# A Three-Helix Minibinder on the ATP Synthase Epsilon Chain

## The starting design and how it sits

The target is the ATP synthase epsilon chain from Ignavigranum ruoffiae, part of the enzyme's rotating central stalk. The binder is an 82-residue minibinder made of three helices. Both the structures and the effects described here are computed, not measured: each effect rests on how a structure prediction model rates the modelled interface.

Target sequence: MTETKKRFMRCEIITPQGLIYSHRVKSISLQSQNSGMTLLYNHMPIVTTVDIGVIKVIRVTDDKELPNYIAVNGGVLEMHDNVCTIVATYAIRARDIDDGAVLIEKQEAEAAAAAALSRKDVVAYKRAQLSLKRALNMLEVSKLKP

Starting design: MLDEFLIELEFKLLEKLAKEGDKEEFIRLAIRIFKKLLEEFQKRRGRKFSPKHEKIDDEATSIAEKMLEILAEFEEKQEKEE

Structure prediction before any mutation:
């Protein structure tokens, strides 16, 4: 009776840059439509959006359950047959976030927002505010590491 | 290099689905499209981890951003449609 571990899901996080995350997991927690949700083994099929935020994943390991944290810039999610596929424009594990680079992105977004506001460019302002929100999220997620 | 004409056709279909109000079908189609594009991009890049193929990566990012922009507009319209 070596193993009968069928109580896990697979979490796949895909971006245009490639596959960011692919592991067997016990749970996946994220924000969708301004509400937190947690996916567990045998969750009913669901299709929804993923908000800017953090995805918390509890991995299956031989020794310990270790959380992984992934920052996402928004996306979509499909869960069915114990496979959760998330497609996002950008995603990165907390441990891989370069705080210095993200701080520069934040400063650039702040400058872009100020410039857009000064010239009353509504489209550029919204784009800059979205970039700022994404940078702030990455700074918060980087503190979570492993 | 991806065929930009075929990509444009896929986005027109996504826009049509968003206008018809079928959010779930829009998301399912978007996921299928991204999975196919990811597989095609990985074949063109081979097994080597980045180095970036700048043109291919830029096209993929633009596609993802356009898709999410369409989805965001669709959700705004649904909220305002009373």
């Amino acid at each position: 009776m070596t193993e009968t571990k069928k109580r896990f899901m697979r979490c796949e996080i895909i971006t245009p840059q490639g596959l960011i995350y692919s592991h067997r997991v016990k749970s996946i927690s994220l924000q969708s439509q301004n509400s937190g949700m947690t996916l567990l083994y045998n969750h009913m099929p669901i299709v929804t959006t993923v908000d800017i935020g953090v995805i918390k994943v509890i991995r299956v390991t031989d020794d310990k359950e270790l959380p992984n944290y992934i920052a996402v810039n928004g996306g979509v999610l499909e869960m069915h047959d114990n496979v959760c596929t998330i497609v996002a424009t950008y995603a990165i594990r907390a441990r891989d976030i370069d705080d210095g680079a993200v701080l520069i992105e934040k400063q650039e977004a702040e400058a872009a927002a100020a410039a857009a506001l000064s010239r009353k460019d509504v489209v550029a302002y919204k784009r800059a505010q979205l970039s700022l929100k994404r940078a702030l999220n990455m700074l918060e997620v980087s503190k979570l590491k492993p | 290099m991806l065929d930009e004409f075929l990509i444009e056709l896929e986005f027109k279909l996504l826009e049509k689905l968003a206008k018809e109000g079928d959010k779930e079908e829009f998301i399912r189609l978007a996921i299928r499209i991204f999975k196919k594009l990811l597989e095609e991009f990985q074949k063109r890049r081979g097994r080597k981890f980045s180095p970036k193929h700048e043109k291919i990566d830029d096209e993929a990012t633009s596609i993802a951003e356009k898709m999410l922009e369409i989805l965001a507009e669709f959700e705004e319209k649904q909220e305002k449609e009373e």

Two of the binder's helices face the target. Helix 2 lies across target strands, with Ile27 and Ile31 against a greasy patch that includes Val47, Val76 and Val87. Arg28 pairs its positive charge with the target's Glu78. Further along, Phe34 meets Pro16 and Val87, while Lys35 and Leu38 reach Ile14. Helix 3 runs beside it: Ala60 and Ala64 rest on Pro16, Leu68 on Gly75 and Thr89, and Leu71 on Thr49. Helix 1 makes no listed contact with the target.

Each mutant below is compared with the template, meaning the best design so far.

## The Pro16 loop and the end of helix 2

The first mutant carries Phe41Asn, near the end of helix 2. It ranks higher than the starting design and becomes the template. Phe41 only grazes the target's Pro16, and Asn41 has no steady contact at all. The gain therefore doesn't come from a new contact; one possible reason is that a large greasy ring is poorly used where so little of it is covered.

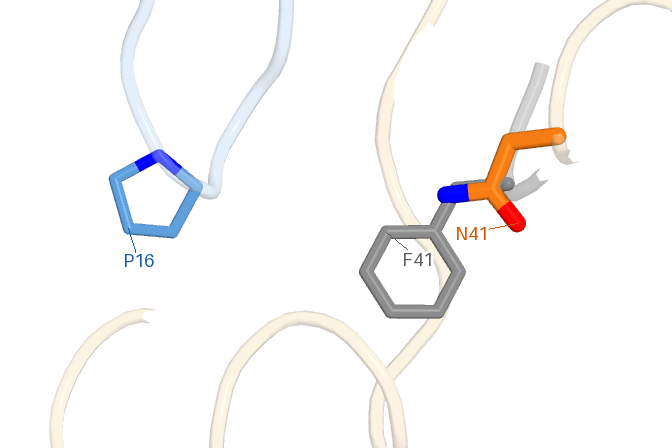
Close-up of Phe41Asn, with the old side chain in gray, the new one in orange and the target's Pro16 in blue. Each close-up shows one of several predicted models, with close polar atoms joined by dashes; the description keeps to bonds found in a majority of the models.

Next comes Leu38Gln, one turn earlier on helix 2. This mutant is predicted to bind about as well as the template, which stays in place. Gln38 keeps the contact with Ile14 and adds Gly18. Nearby, Asn41 and Arg45 gain hydrogen bonds to the backbone of Pro16 and Gln17, but Lys35 loses its hydrogen bond to Thr85 and Ala64 loses Pro16. These gains and losses may roughly cancel.

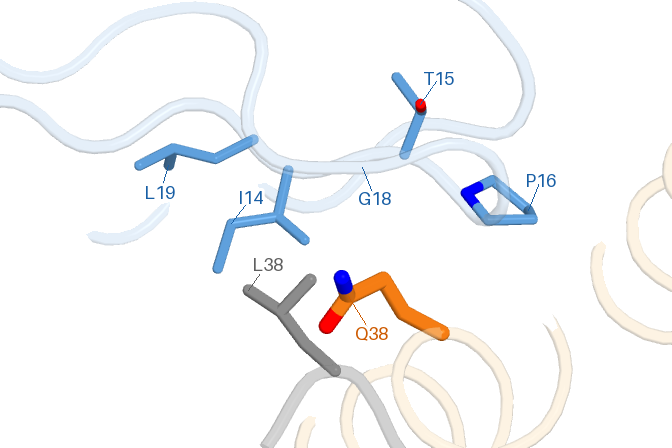
Close-up of Leu38Gln beside the target's Ile14, Thr15, Pro16, Gly18 and Leu19.

The same position is then given a shorter amide, Leu38Asn. Again the swap is computed to be neutral, and the template is kept. Asn38 still rests on Ile14, although Lys35 once more loses its hydrogen bond to Thr85. Since both amides hold the Ile14 contact, this spot seems able to accept a polar side chain.

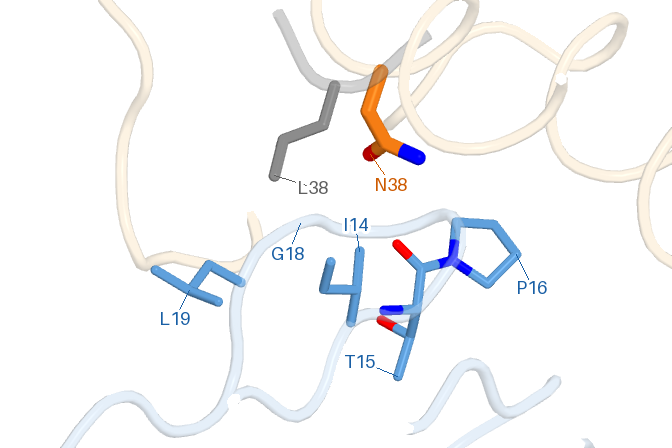
Close-up of Leu38Asn beside the target's Ile14, Thr15, Pro16, Gly18 and Leu19.

## Helix 3 beside the strands

Three swaps on helix 3 come together: Lys55Asn, Leu68Phe and Leu71Phe. The mutant is far less likely to bind, by the model, and is dropped. In the template, Lys55 lightly touches Gln17, Leu68 sits on Thr89 and Leu71 on Val76. The mutant's placement is too uncertain for its contacts to be read. Two larger aromatic rings may be hard to fit where leucines sat, but the trial can't separate the three swaps.

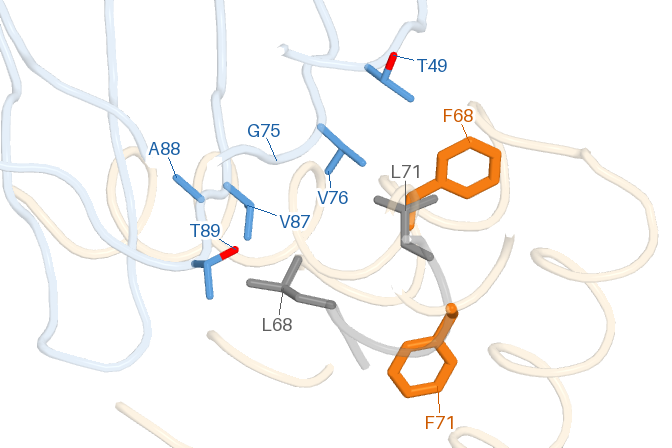
Close-up of Leu68Phe and Leu71Phe, laid onto the earlier design's pose, near the target's Thr49, Gly75, Val76, Val87, Ala88 and Thr89.

## Along helix 2, from Val47 to Thr85

Glu24Asp shortens an acidic side chain near the start of helix 2. The swap is predicted to be tolerated, with no real change in rank, and the template stands. Glu24 lies against the target's Val47, while Asp24 only brushes it. The charge is the same and only the reach differs, so this contact probably adds little.

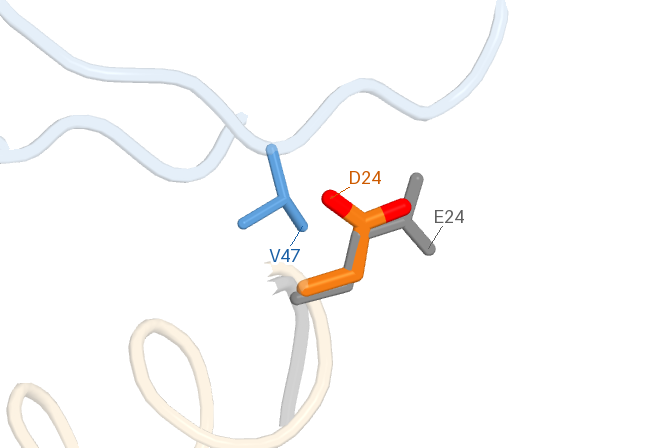
Close-up of Glu24Asp beside the target's Val47.

The following mutant pairs Leu9Lys on helix 1 with Ala30Leu on helix 2. The pair is predicted to improve binding, and both swaps enter the template. Position 9 has no steady target contact before or after. Ala30 has none either, but Leu30 reaches far enough to graze Val76. That added greasy surface may help, though the two swaps were not tested apart.

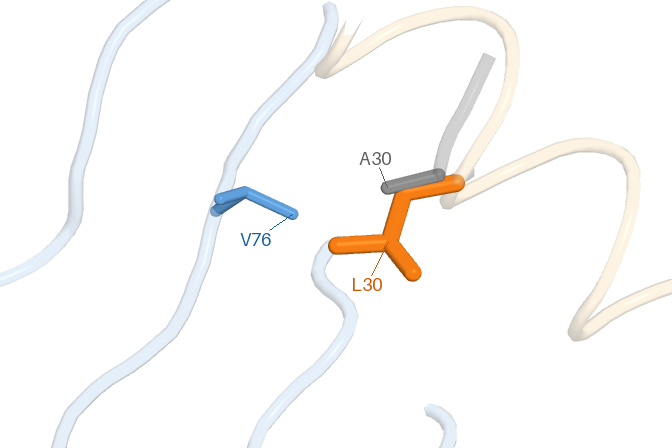
Close-up of Ala30Leu beside the target's Val76.

Ile31Val and Asn41Arg, both on helix 2, are combined next. Together they are computed to be favorable, and the template takes up both. Ile31 covers Val76, Leu77, Glu78, Thr85 and Val87, whereas the smaller Val31 keeps only Glu78 and Thr85. Arg41 lightly touches Pro16, Gln17 and Gly18, where Asn41 had no steady contact. The longer side chain may make up for what is lost at position 31, but the pair can't be divided.

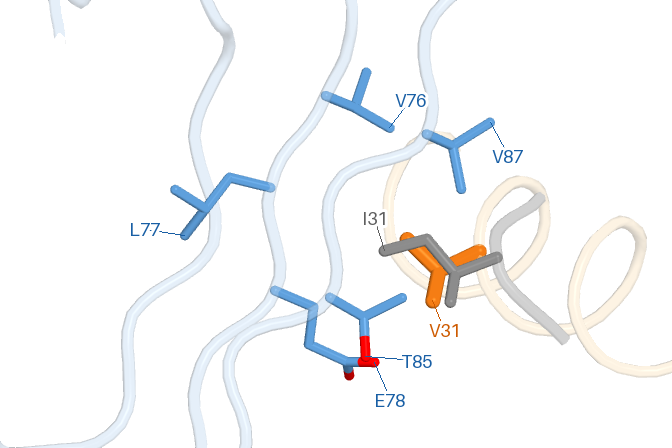
Close-up of Ile31Val beside the target's Val76, Leu77, Glu78, Thr85 and Val87.

Lys35Arg trades one positively charged side chain for another in the middle of helix 2. The mutant ranks level with the template, which is retained. Both side chains rest on Thr85 and hydrogen-bond to it. With charge and contacts alike preserved, the flat result is unsurprising.

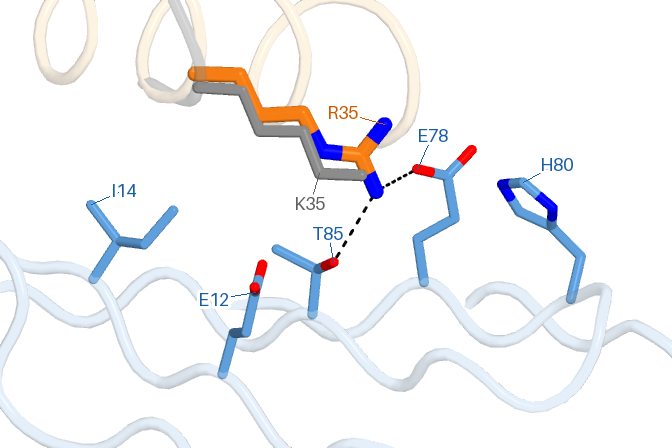
Close-up of Lys35Arg near the target's Glu12, Ile14, Glu78, His80 and Thr85.

## Thr89 and the Pro16 to Gly18 stretch

On helix 3, Leu68Ile changes the shape of a greasy side chain but not its size. By the model this mutant is neither more nor less likely to bind, and the template does not change. Ile68 stays on Thr89 just as Leu68 did. Elsewhere, the binder's Glu75 now comes close to the target's Asp51, a pairing of like charges that is unlikely to help.

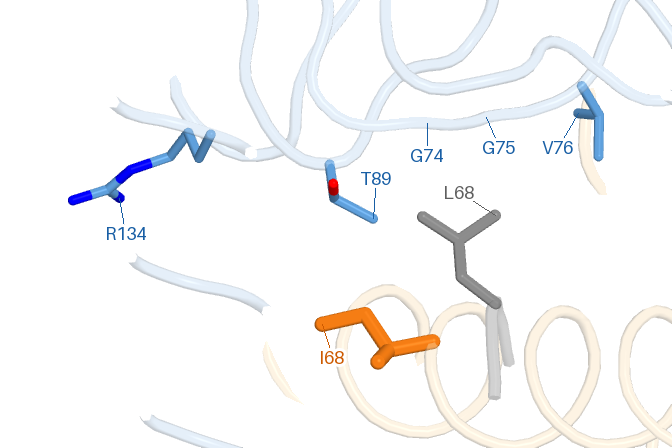
Close-up of Leu68Ile near the target's Gly74, Gly75, Val76, Thr89 and Arg134.

Arg41Gln returns to the end of helix 2 and removes a positive charge. Its predicted effect is nil, and Arg41 remains in the template. Gln41 still grazes Pro16 and Gly18 but leaves Gln17, and Val31 loses its contact with Glu78. The positive charge itself does not appear essential here; a polar side chain of similar reach serves about as well.

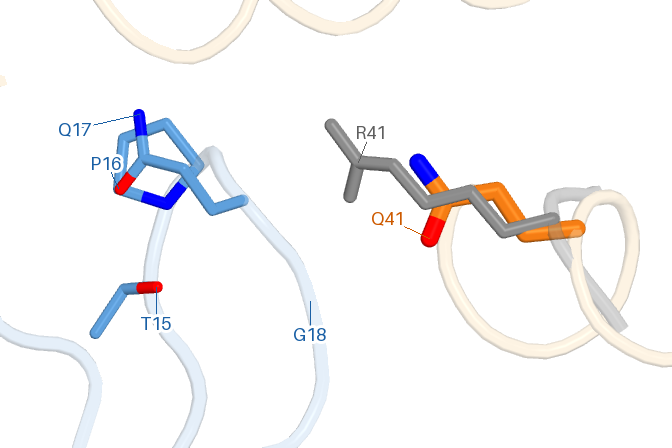
Close-up of Arg41Gln beside the target's Thr15, Pro16, Gln17 and Gly18.

## The greasy face of helix 2

One mutant changes three helix 2 positions at once: Glu24Leu, Ile27Val and Phe34Ile. Together they are predicted to be highly damaging, and none is kept. In the template, Glu24 brushes Val47, Ile27 covers Val47, Thr48 and Val76, and Phe34 spans Ile14, Thr15, Pro16 and Val87. No trustworthy placement is available for the mutant. Trimming two greasy side chains may cost buried surface, but the result cannot be pinned on any single swap.

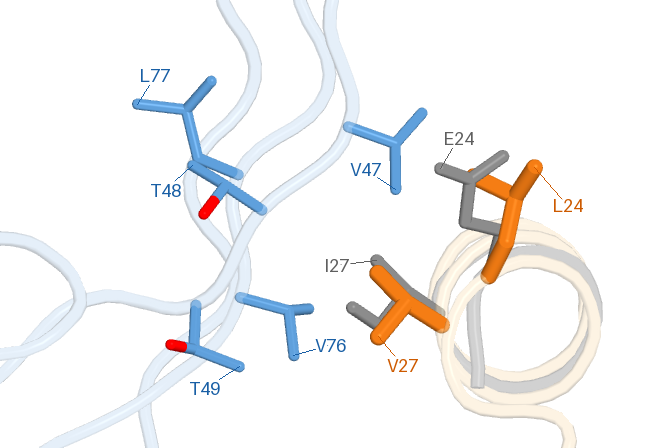
Close-up of Ile27Val and Glu24Leu near the target's Val47, Thr48, Thr49, Val76 and Leu77.

Phe34Val, Leu38Phe and Glu65Tyr are tried together, the last on helix 3. The mutant ranks lower, so the template is unchanged. Val34 keeps Ile14 and Val87 but gives up Thr15 and Pro16. Phe38 keeps Leu19 but leaves Ile14, and position 65 has no steady contact either way. Glu24 gains Val47, and Val31 exchanges Glu78 for Val87. Lost coverage at 34 and 38 may outweigh those gains, with the share of each swap unknown.

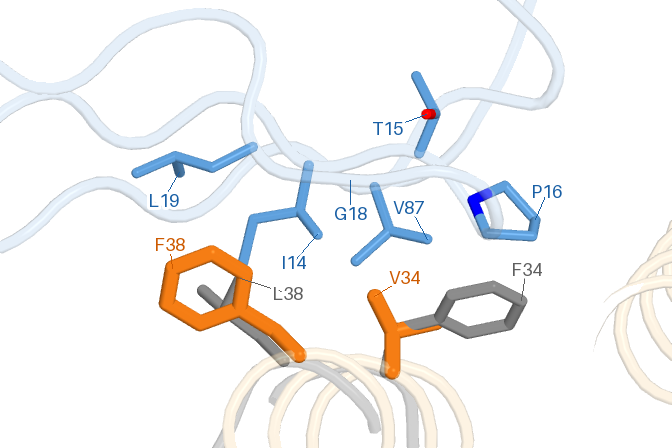
Close-up of Phe34Val and Leu38Phe near the target's Ile14, Thr15, Pro16, Gly18, Leu19 and Val87.

## The outer end of helix 3

Three scattered swaps follow: Phe5Ile on helix 1, Glu75Leu toward the end of helix 3, and Glu82Gln in the tail. As a set they are predicted to be advantageous, and all three join the template. Glu75 barely reaches Thr49, whereas Leu75 lies on Thr49, Gly74 and Gly75. Gln82 hydrogen-bonds to the target's Asn34, while position 5 stays clear of the target. The whole binder also shifts, bringing Glu24 onto Val47, Val31 onto Val87 and Leu71 onto Thr89. An uncharged side chain may suit position 75 better, but the trial doesn't isolate it.

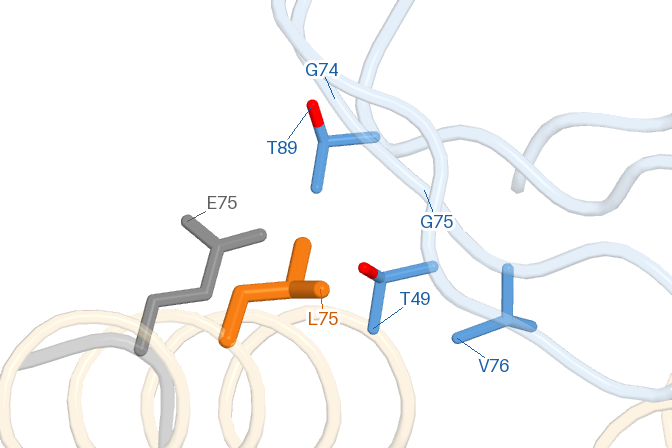
Close-up of Glu75Leu, with the old binder laid onto the new pose, near the target's Thr49, Gly74, Gly75, Val76 and Thr89.

Lys80Ala removes a charged side chain near the end of helix 3. The model sees no meaningful difference, and the template keeps Lys80. Neither residue has a steady contact with the target, which fits an effect close to zero.

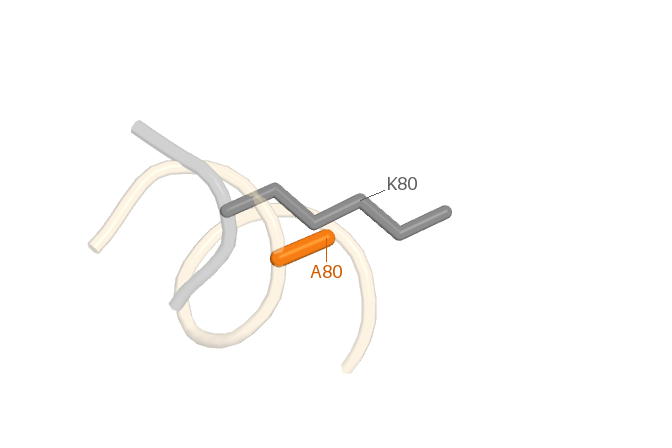
Close-up of Lys80Ala, with no target residue close enough to be drawn.

## Across helices 2 and 3

Phe34Arg on helix 2 is paired with Gln78His on helix 3. Their combined effect is predicted to be neutral, and neither is adopted. Phe34 covers Ile14, Thr15, Pro16 and Val87. Arg34 holds on to Ile14 and Val87 and hydrogen-bonds to the backbone of Thr15. His78 loses a light touch on Thr49, Val31 leaves Val87, and Arg41 loses its hydrogen bond to the backbone of Pro16. The long arginine may partly replace the ring by combining greasy contact with a polar one.

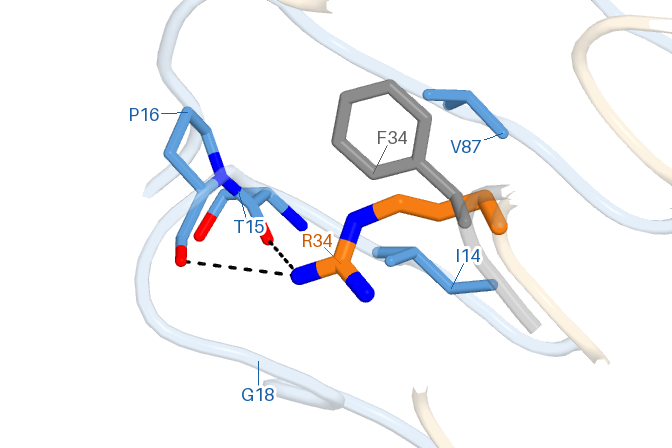
Close-up of Phe34Arg beside the target's Ile14, Thr15, Pro16, Gly18 and Val87.

Leu30Val and Phe34Tyr on helix 2 are joined by Leu75Gln on helix 3. This trio is predicted to impair binding and is set aside. Val30 sits on Val76 and Val87, which Leu30 only grazed, and Tyr34 keeps every contact of Phe34. Gln75 replaces leucine's contacts with a hydrogen bond to Thr49. The binder shifts as well, with Val31 leaving Val87, Leu68 leaving Pro16 and Leu71 leaving Thr89. Those losses may explain the drop, but not which swap causes it.

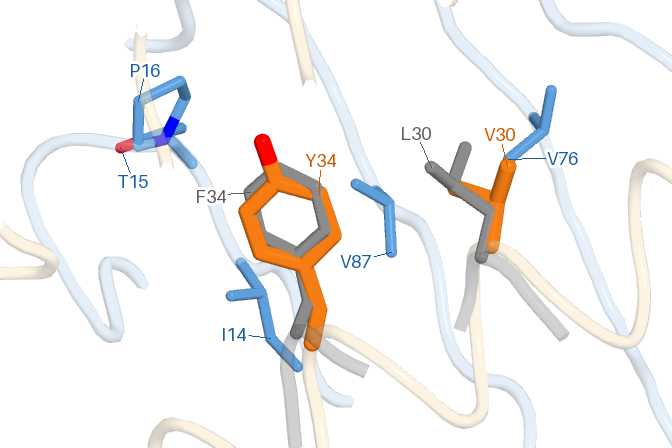
Close-up of Phe34Tyr and Leu30Val beside the target's Ile14, Thr15, Pro16, Val76 and Val87.

Leu68Val trims the helix 3 side chain that faces Pro16 and Thr89. The mutant and the template rank about equally, and Leu68 stays. Val68 keeps both contacts. Like the earlier isoleucine, it is compact and greasy, which seems to be enough here.

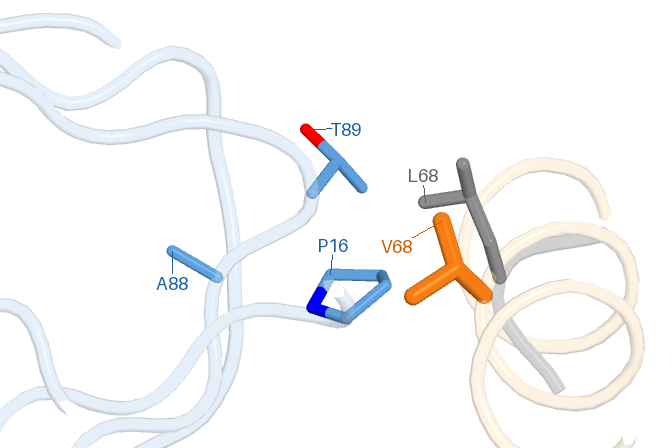
Close-up of Leu68Val beside the target's Pro16, Ala88 and Thr89.

Ile27Glu on helix 2 is combined with Leu75Ile on helix 3. The mutant ranks far lower, and the template holds. Glu27 is still modelled against Val47, Thr48 and Val76, the same residues Ile27 covers. Ile75 keeps Thr49 but loses Gly74 and Gly75. Thr61 and Glu65 gain contact with Pro16, while Leu71 leaves Thr89 and Phe74 leaves Val76. Placing a negative charge against two valines is probably costly, though the second swap clouds the comparison.

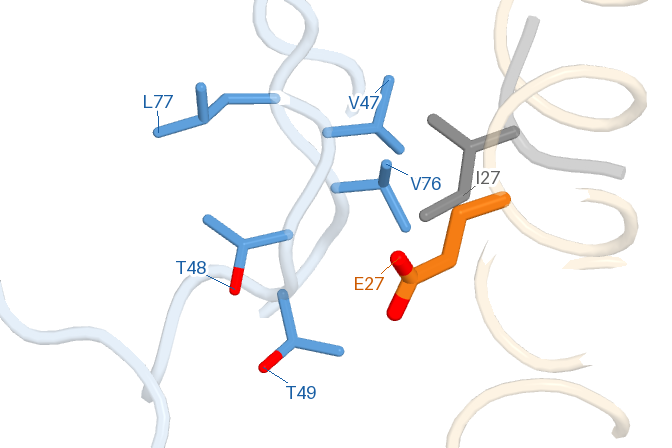
Close-up of Ile27Glu near the target's Val47, Thr48, Thr49, Val76 and Leu77.

## Helix 1, away from the target

Asp3Ile lies near the start of helix 1. The swap is computed to be favorable, and Ile3 is carried into the template. Neither side chain has a steady target contact. Elsewhere, Leu30 settles on Val87, and Thr61 rests on Pro16 with a hydrogen bond to its backbone. Against that, Ile27 leaves Thr48, Val31 leaves Val87 and Leu71 leaves Thr89. These mixed changes don't clearly explain the gain.

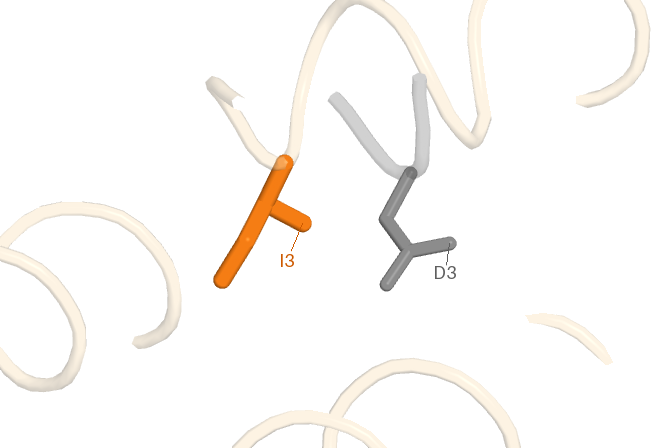
Close-up of Asp3Ile, with the old binder laid onto the new pose and no target residue close enough to be drawn.

## The final design

The Asp3Ile mutant is the best design overall, and it ranks far higher than the starting design. It differs from the start by Asp3Ile, Phe5Ile, Leu9Lys, Ala30Leu, Ile31Val, Phe41Arg, Glu75Leu and Glu82Gln. Its modelled interface is confidently placed, but whether it really binds is unknown.

Final design: MLIEILIEKEFKLLEKLAKEGDKEEFIRLLVRIFKKLLEERQKRRGRKFSPKHEKIDDEATSIAEKMLEILAEFLEKQEKEQ

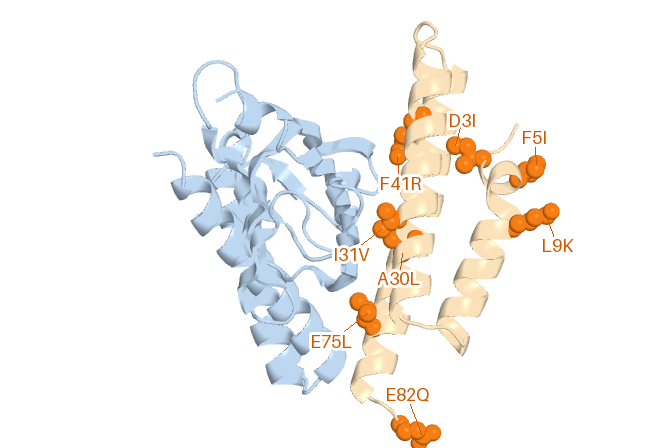
The whole final complex, with the target in pale blue, the binder in pale orange, and the side chains that differ from the start as orange spheres.

## What this target wants from a binder

The predictions favor a greasy center on helix 2, set against the target's valines. Ile27 is the position to protect: both mutants that change it, to valine or to glutamate, fall far, though always alongside other swaps. Leu30 and Val31 arrived in favorable pairs, so small to medium greasy side chains look suitable there, without proof for either alone.

Phe34 covers Ile14, Pro16 and Val87. Mutants with valine, isoleucine or tyrosine there rank lower, each with other changes, while arginine in a pair is neutral. A long side chain that pairs greasy contact with a polar bond may therefore also serve. Position 35 accepts either lysine or arginine beside Thr85.

Toward the Pro16 loop, the predictions favor polar side chains. At position 41, asparagine outranks phenylalanine in a clean comparison, and arginine and glutamine rank alike. Position 38 takes leucine, glutamine or asparagine equally well, while phenylalanine appears only in a mutant that falls.

On helix 3, position 68 wants a compact greasy side chain against Thr89; leucine, isoleucine and valine are interchangeable. Leucine at 75 comes with a gain, and mutants that replace it fall, but never on its evidence alone. Phenylalanine at 68 and 71 is best avoided, with the caution that the two were tried only together and with a third swap.

Finally, positions that never touch the target still deserve attention. Asp3Ile improves the predicted rank by itself, while Lys80Ala does nothing, so distance from the interface does not settle whether a swap matters.